Client: The target is a PD-(D/E)XK endonuclease-like domain-containing protein from Hyphomicrobiales: MKAPRITKSVFENEAALCSAFIAALPEGWTAYPETAGFDILLVRGADGAQIGVEAKMTLNAKVLLQAVEGIYGGGGEHRDGPDFRAVLVPFGTAGVEMKGIARYVGATVIECRAADEGDKETERQVAKYGEYYRRHATRDYKPFTPELPKPDDYCDWREAWIDFCPLQRCPVPDYVPDVAAGASGPSQLSAWKIKAIKICVILEKRGWVAGVDFVHIGIDRKRWLDMWWLQPRQGMRGHYVAGRSPLDLRRQHPVNFAQIEADYEKWKPADPAPAVQEALI

The starting design is a 91-residue minibinder: MSEEERRERRRRVLAHRLAILMLKAYVEFEEEAESDPDSPPNPNTMSAEELLQYLQADIAAFEEEGYTEEQIERFARGFRRRFRRWRRRRR

A model of the two together, with the target as the first chain:
Amino acid sequence: MKAPRITKSVFENEAALCSAFIAALPEGWTAYPETAGFDILLVRGADGAQIGVEAKMTLNAKVLLQAVEGIYGGGGEHRDGPDFRAVLVPFGTAGVEMKGIARYVGATVIECRAADEGDKETERQVAKYGEYYRRHATRDYKPFTPELPKPDDYCDWREAWIDFCPLQRCPVPDYVPDVAAGASGPSQLSAWKIKAIKICVILEKRGWVAGVDFVHIGIDRKRWLDMWWLQPRQGMRGHYVAGRSPLDLRRQHPVNFAQIEADYEKWKPADPAPAVQEALI
Amino acid sequence: MSEEERRERRRRVLAHRLAILMLKAYVEFEEEAESDPDSPPNPNTMSAEELLQYLQADIAAFEEEGYTEEQIERFARGFRRRFRRWRRRRR
């Protein structure tokens, strides 16, 4: 029996690696894919602490730089961004020299295993040496190392996690983006897209949008007309309907679109019911 | 926080900034070497082990004596110049 290959990844690509890692997250952490310039922004529910994670199939100098870039946004001692910085790689693909460099630049190297890797190794050991190995090997399996930091952990240059104590944390969107982390050509759920989805929801529910709706949502109207996403409504000055080339954000972000649509009553424009009825009667 | 603790924290921040600047120079060299059509097939003359050795030595030297941000940038520029000597020496 030859030793497992420690330099060859069992993951097809970075998206598969990210998916396995997110699926293995402990309770109390929320993953925001493709957020704040990271492949994954992790947020700890207990206190809002953040981990910026960059994923790569092998640990290299470029991904380490990506993970730690921007810590000193104003120079000197001002620190912006997430509380912790990490690089996510498949287990066994990180060289000892690059791990050493990671420690100096303050990036934690997270090594992630495939979901079934522990089970497969346990079955090999049991086939060779007997059932006693099943109980012990299975219980010691960890889907990734190191363990994510807890609120009371001491996080210092000598520990697995270094807390940079940022003056300002990354903005966290109101919705978890419905995109795959680590995907080639990643799509983001931006603040502009959330506002644009709201305009699309108004158009679908009402059949038209007006200039006041753009002011209420806080998004510029000009581009919508210039790009033919909307066109003037016949006979109704200041009203707009779907244009020649309508913007299809439901296809791009189907889950987020549905979430924003379900929240309509929380964010909709003010709607004086008596004025609407009087206009019809 | 005591004055000694503030001084030690500032030293750690500056050492960390130096490490990032050295890593940035290393990455810039890798990218420059990859884009140069005259580069040999092995364009990076500094290995990961060598970068780690420079980090260990330079951080140790910094921990003995604190540096200003200006001095750290000077070290990083000098580090970049060590990389660029490879281009002058190709036969």

Where do they meet?

Consultant: Binder helices 1 and 2 cover a largely hydrophobic, helical patch formed by target A61, L64, L65, V68, I101, Y104 and V105. Beside it lie the target's charged K62 and E97 and a loop carrying Y72. Nothing here is measured in a lab; structures and outcomes alike are computed. Each design is compared with the parent sequence, the best one so far.

Client: What does Q56→K do? On helix 2, Q56 rests against target Y104.

Consultant: It scores below the parent sequence and is dropped. Lysine still reaches Y104, so the contacts don't explain the loss, though a charge may suit this spot less than a neutral amide.

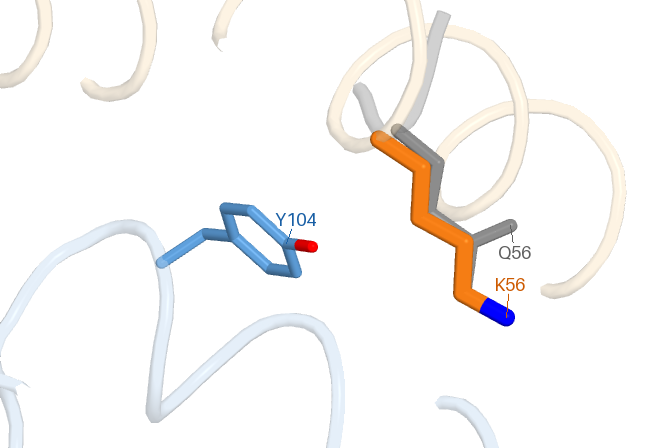
Q56→K beside target Y104, with the old side chain gray, the new one orange and target residues blue. Here and below, any dashes link polar atoms that lie close in one sampled model; a bond that most other predictions lack is treated as absent in the text.

Client: And R12→H with L52→I? R12 on helix 1 touches target W157, while L52 on helix 2 covers target G100, I101 and Y104.

Consultant: That design scores far below the parent sequence, with no reliable placement on the target. Isoleucine branches next to the backbone and may fit poorly here, or histidine may lack arginine's reach. Either mutation could be responsible.

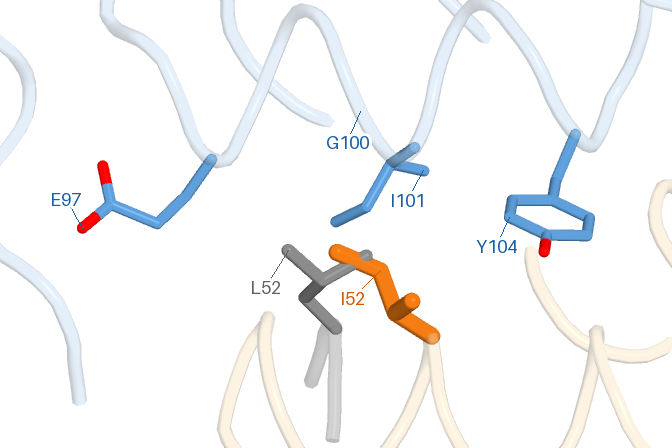
L52→I among target E97, G100, I101 and Y104.

Client: On helix 1, V13 touches target Y72 and E31 forms a salt bridge with target K62. How about V13→E with E31→D?

Consultant: The pair scores about level, so the parent sequence stays. E13 keeps the Y72 contact and gains a salt bridge to target R79, while D31 still pairs with K62. The extra charge pair may barely repay the cost of shedding water.

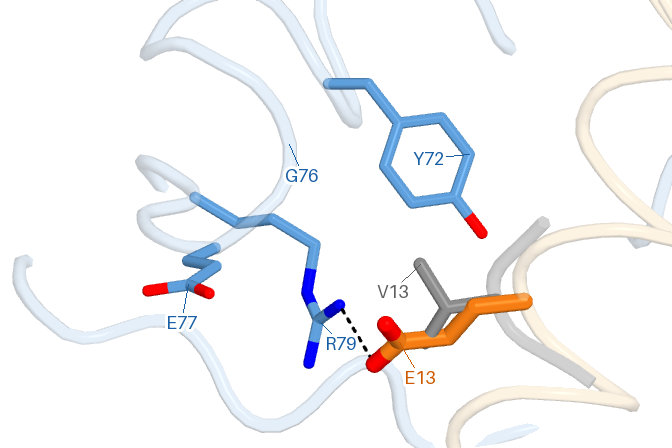
V13→E with target Y72, G76, E77 and R79.

Client: E49 on helix 2 presses against target E97, another negative charge. What happens with E49→A?

Consultant: It scores about the same and isn't kept. Alanine touches E97 without the repulsion. Elsewhere, binder R9 no longer sits near target R79, and binder R12 loses target W157. The neighboring negative charges seem to cost little.

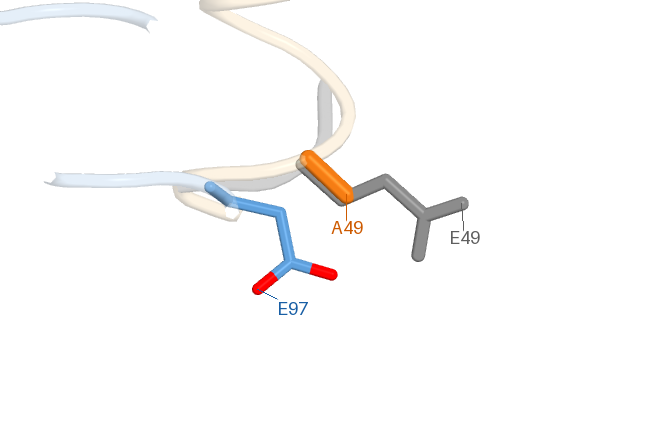
E49→A next to target E97.

Client: What about A19→V, where helix 1 meets target Y104 and V105?

Consultant: Valine scores below the parent sequence. It touches both residues, but binder I20 loses V105 and binder L55 loses Y104. The added bulk probably props the surfaces apart, and alanine stays.

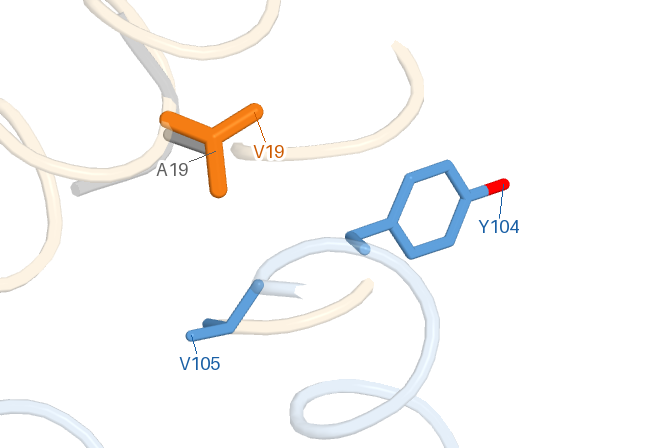
A19→V facing target Y104 and V105.

Client: Suppose that alanine changes as A19→D, together with I20→F? Its neighbor I20 lies against target V68, Y72 and V105.

Consultant: This scores far below the parent sequence, and the binder's position becomes uncertain. Burying a carboxylate and squeezing in a ring are both plausible costs, but their effects can't be separated.

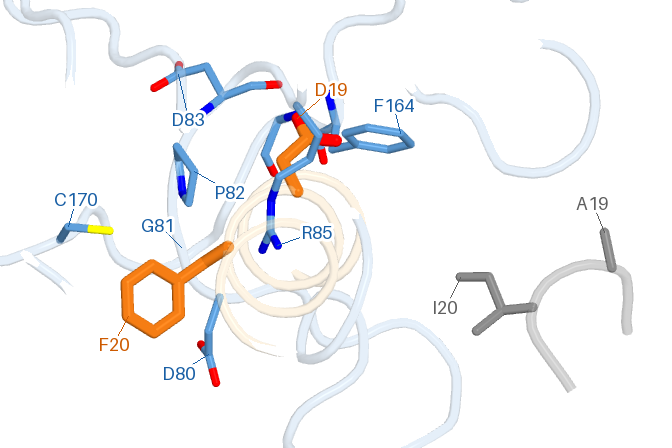
A19→D and I20→F laid onto the parent sequence's pose, with target residues including D80, D83, R85 and F164.

Client: And I20→Y in that same hydrophobic spot, with A48→D? A48 on helix 2 only grazes target E97, M98 and I101.

Consultant: Again the design scores far below the parent sequence, leaving no trustworthy contacts to read. Tyrosine may be too large, and aspartate may be repelled by E97. Both rings at position 20 come with a new aspartate, so the case against them is only suggestive.

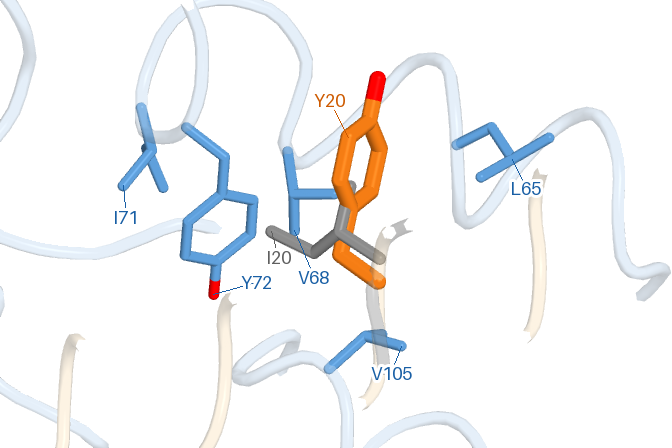
I20→Y among target L65, V68, I71, Y72 and V105.

Client: How do L51→M and E69→K fare? L51 on helix 2 contacts target I101, and E69 on helix 3 brushes target G75 and G76.

Consultant: They score roughly even with the parent sequence, which stands. Methionine keeps the I101 contact, apparently an adequate hydrophobic substitute. K69 hydrogen-bonds to the G75 backbone without evident benefit.

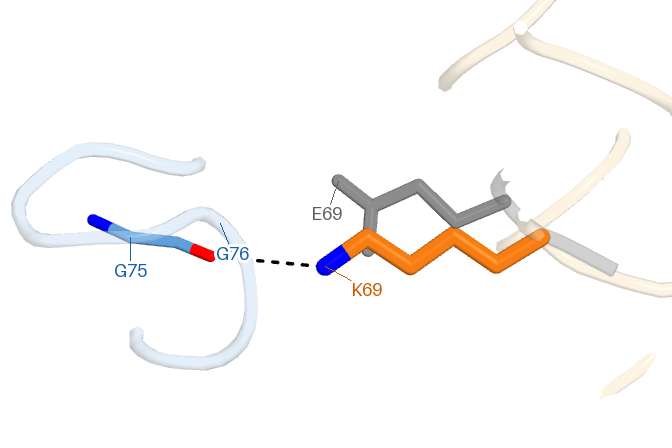
E69→K near target G75 and G76.

Client: F83 on helix 3 has no consistent contact with the target. What does F83→Y do?

Consultant: It scores above the parent sequence and is carried forward. Y83 has no consistent target contact either, so the interface offers little explanation. Binder R9 is no longer near the like-charged target R79, but that also happens with E49→A, without a gain. The hydroxyl might act through the binder's own fold.

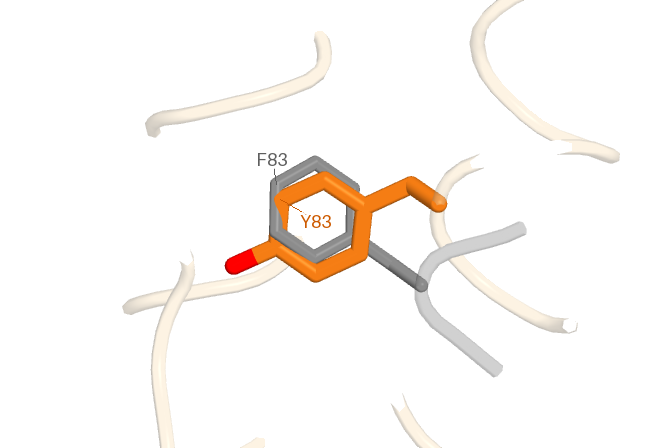
F83→Y, with no target residue close enough to be drawn.

Client: On that background, what about V13→A with L51→F? The valine touches target Y72, and the leucine target I101.

Consultant: Together they score above the parent sequence, and both join Y83. A13 only skims Y72, while F51 rests on I101. The ring may cover that hydrophobic side chain more fully, and alanine may favor the helix, but neither can be credited alone.

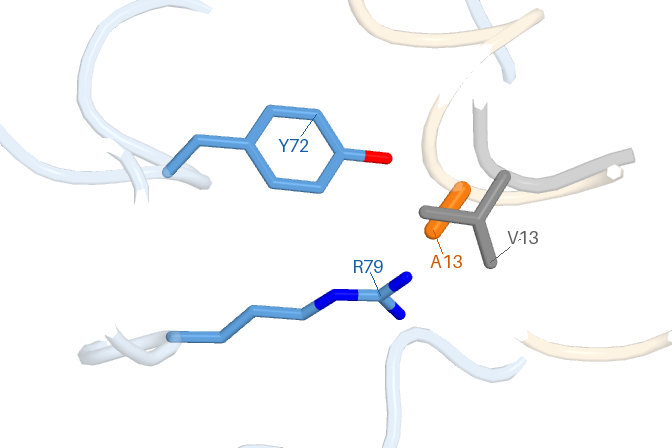
V13→A with target Y72 and R79.

Client: And R17→E with R85→A? R17 on helix 1 leans on target Y72, while R85 on helix 3 makes no lasting target contact.

Consultant: The design scores on a par with the new parent sequence and is set aside. E17 keeps Y72, touches target G74 and hydrogen-bonds to the backbone of target G74, G75 and G76. Binder R10 and L14 also reach G75, and binder R12 meets target W157. Holding a glycine-rich loop still may cost as much as these contacts return.

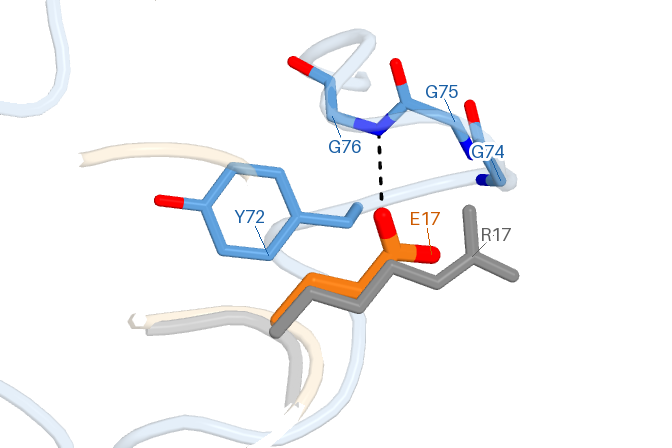
R17→E beside target Y72, G74, G75 and G76.

Client: What of L23→I with V27→E on helix 1? L23 sits against target A61, L64, L65 and V105, and V27 against target A61, K62 and L65.

Consultant: They score far below the parent sequence, and no dependable arrangement emerges. Despite nearby K62, glutamate may be poorly suited to covering A61 and L65. Isoleucine may also be a poor shape for leucine's niche.

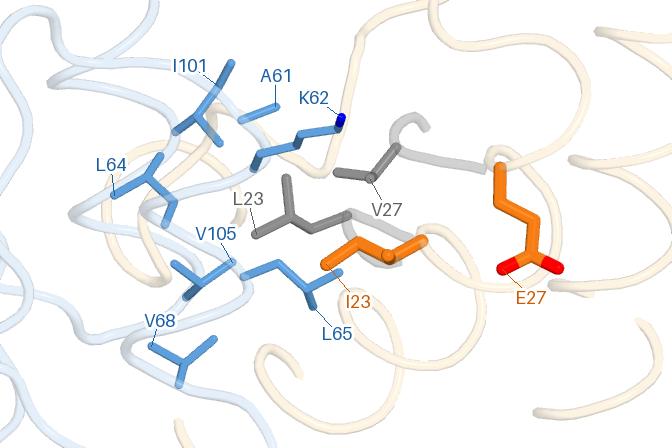
L23→I and V27→E laid onto the parent sequence's pose, with target residues including A61, K62, L64, L65 and V105.

Client: On helix 2, E49 still abuts target E97, and I59 touches target Y104. What comes of E49→Q with I59→V?

Consultant: There is no appreciable change, and the parent sequence stays. Q49 and V59 keep those same partners. Removing the charge again brings no visible gain, and position 59 seems to accept a smaller hydrophobic side chain.

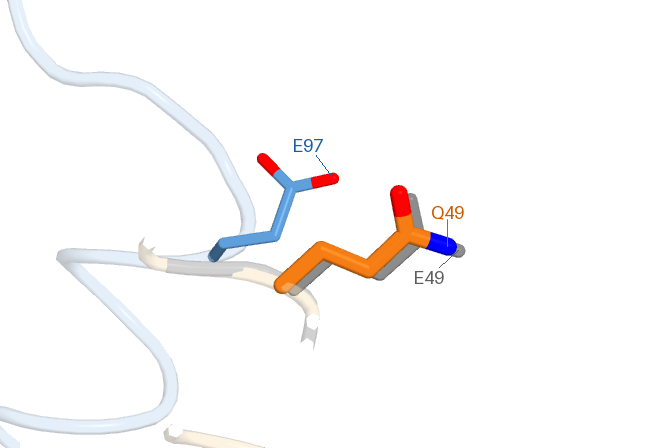
E49→Q next to target E97.

Client: How about L23→M with L52→A? L23 occupies its hydrophobic niche, and L52 now spans target E97, G100, I101 and Y104.

Consultant: This combination scores far below the parent sequence. M23 retains leucine's partners, but A52 keeps only Y104. The binder shifts: its Y26 leaves target A61 as its P43 and N44 arrive, and its E49 leaves E97, which hydrogen-bonds to the binder's A48 backbone. Lost packing at position 52 is a likely cause, though methionine may contribute.

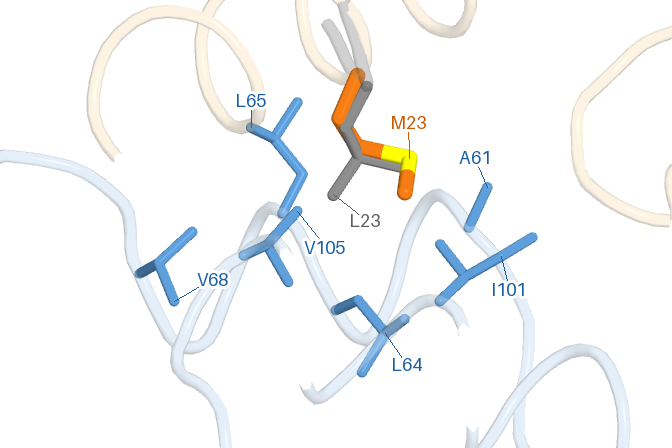
L23→M among target A61, L64, L65, V68, I101 and V105.

Client: And L52→M at that same spot, with E69→I, where the glutamate lightly touches target G75 and G76?

Consultant: That scores about level with the parent sequence, so neither is adopted. M52 holds target G100, I101 and Y104 but not E97, and I69 makes no regular contact. Flexible methionine can probably fill much the same space as leucine.

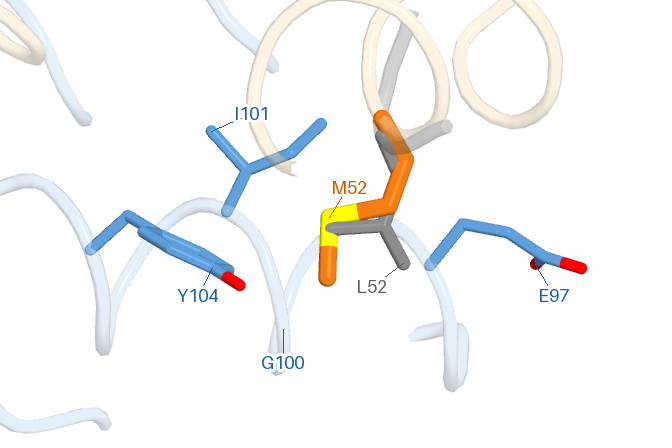
L52→M with target E97, G100, I101 and Y104.

Client: Which design comes out best overall?

Consultant: The one carrying V13→A, L51→F and F83→Y. It scores far above the starting design, and its interface is predicted with confidence. Its sequence is: MSEEERRERRRRALAHRLAILMLKAYVEFEEEAESDPDSPPNPNTMSAEEFLQYLQADIAAFEEEGYTEEQIERFARGFRRRYRRWRRRRR

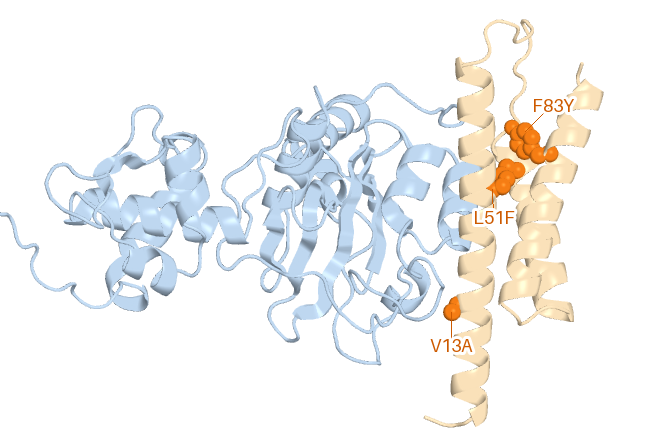
The whole final complex, with the target pale blue, the binder pale orange and the side chains that differ from the start as orange spheres.

Client: So what does this target want from a binder?

Consultant: The predictions favor a closely fitted hydrophobic face. On binder helix 1, that means a small A19 against target Y104 and V105, with aliphatic I20, L23 and V27 across the patch around target L65. Binder H16 and R17 rest on target Y72, though H16 is never varied.

On helix 2, they favor leucine or methionine at position 52, glutamine over lysine at 56, and hydrophobic side chains at 51, 55 and 59 to cover target I101 and Y104. Binder F51 and A13 are favored as a pair, and Y83 appears to help indirectly.

The predictions disfavor extra bulk at binder position 19. Less certainly, because the mutations come in pairs, they disfavor rings at 20, replacing leucine at 23, alanine or isoleucine at 52, and acidic residues at 19, 27 or 48. Designs that add salt bridges or hydrogen bonds around the rim only score level, so preserving the hydrophobic fit comes first.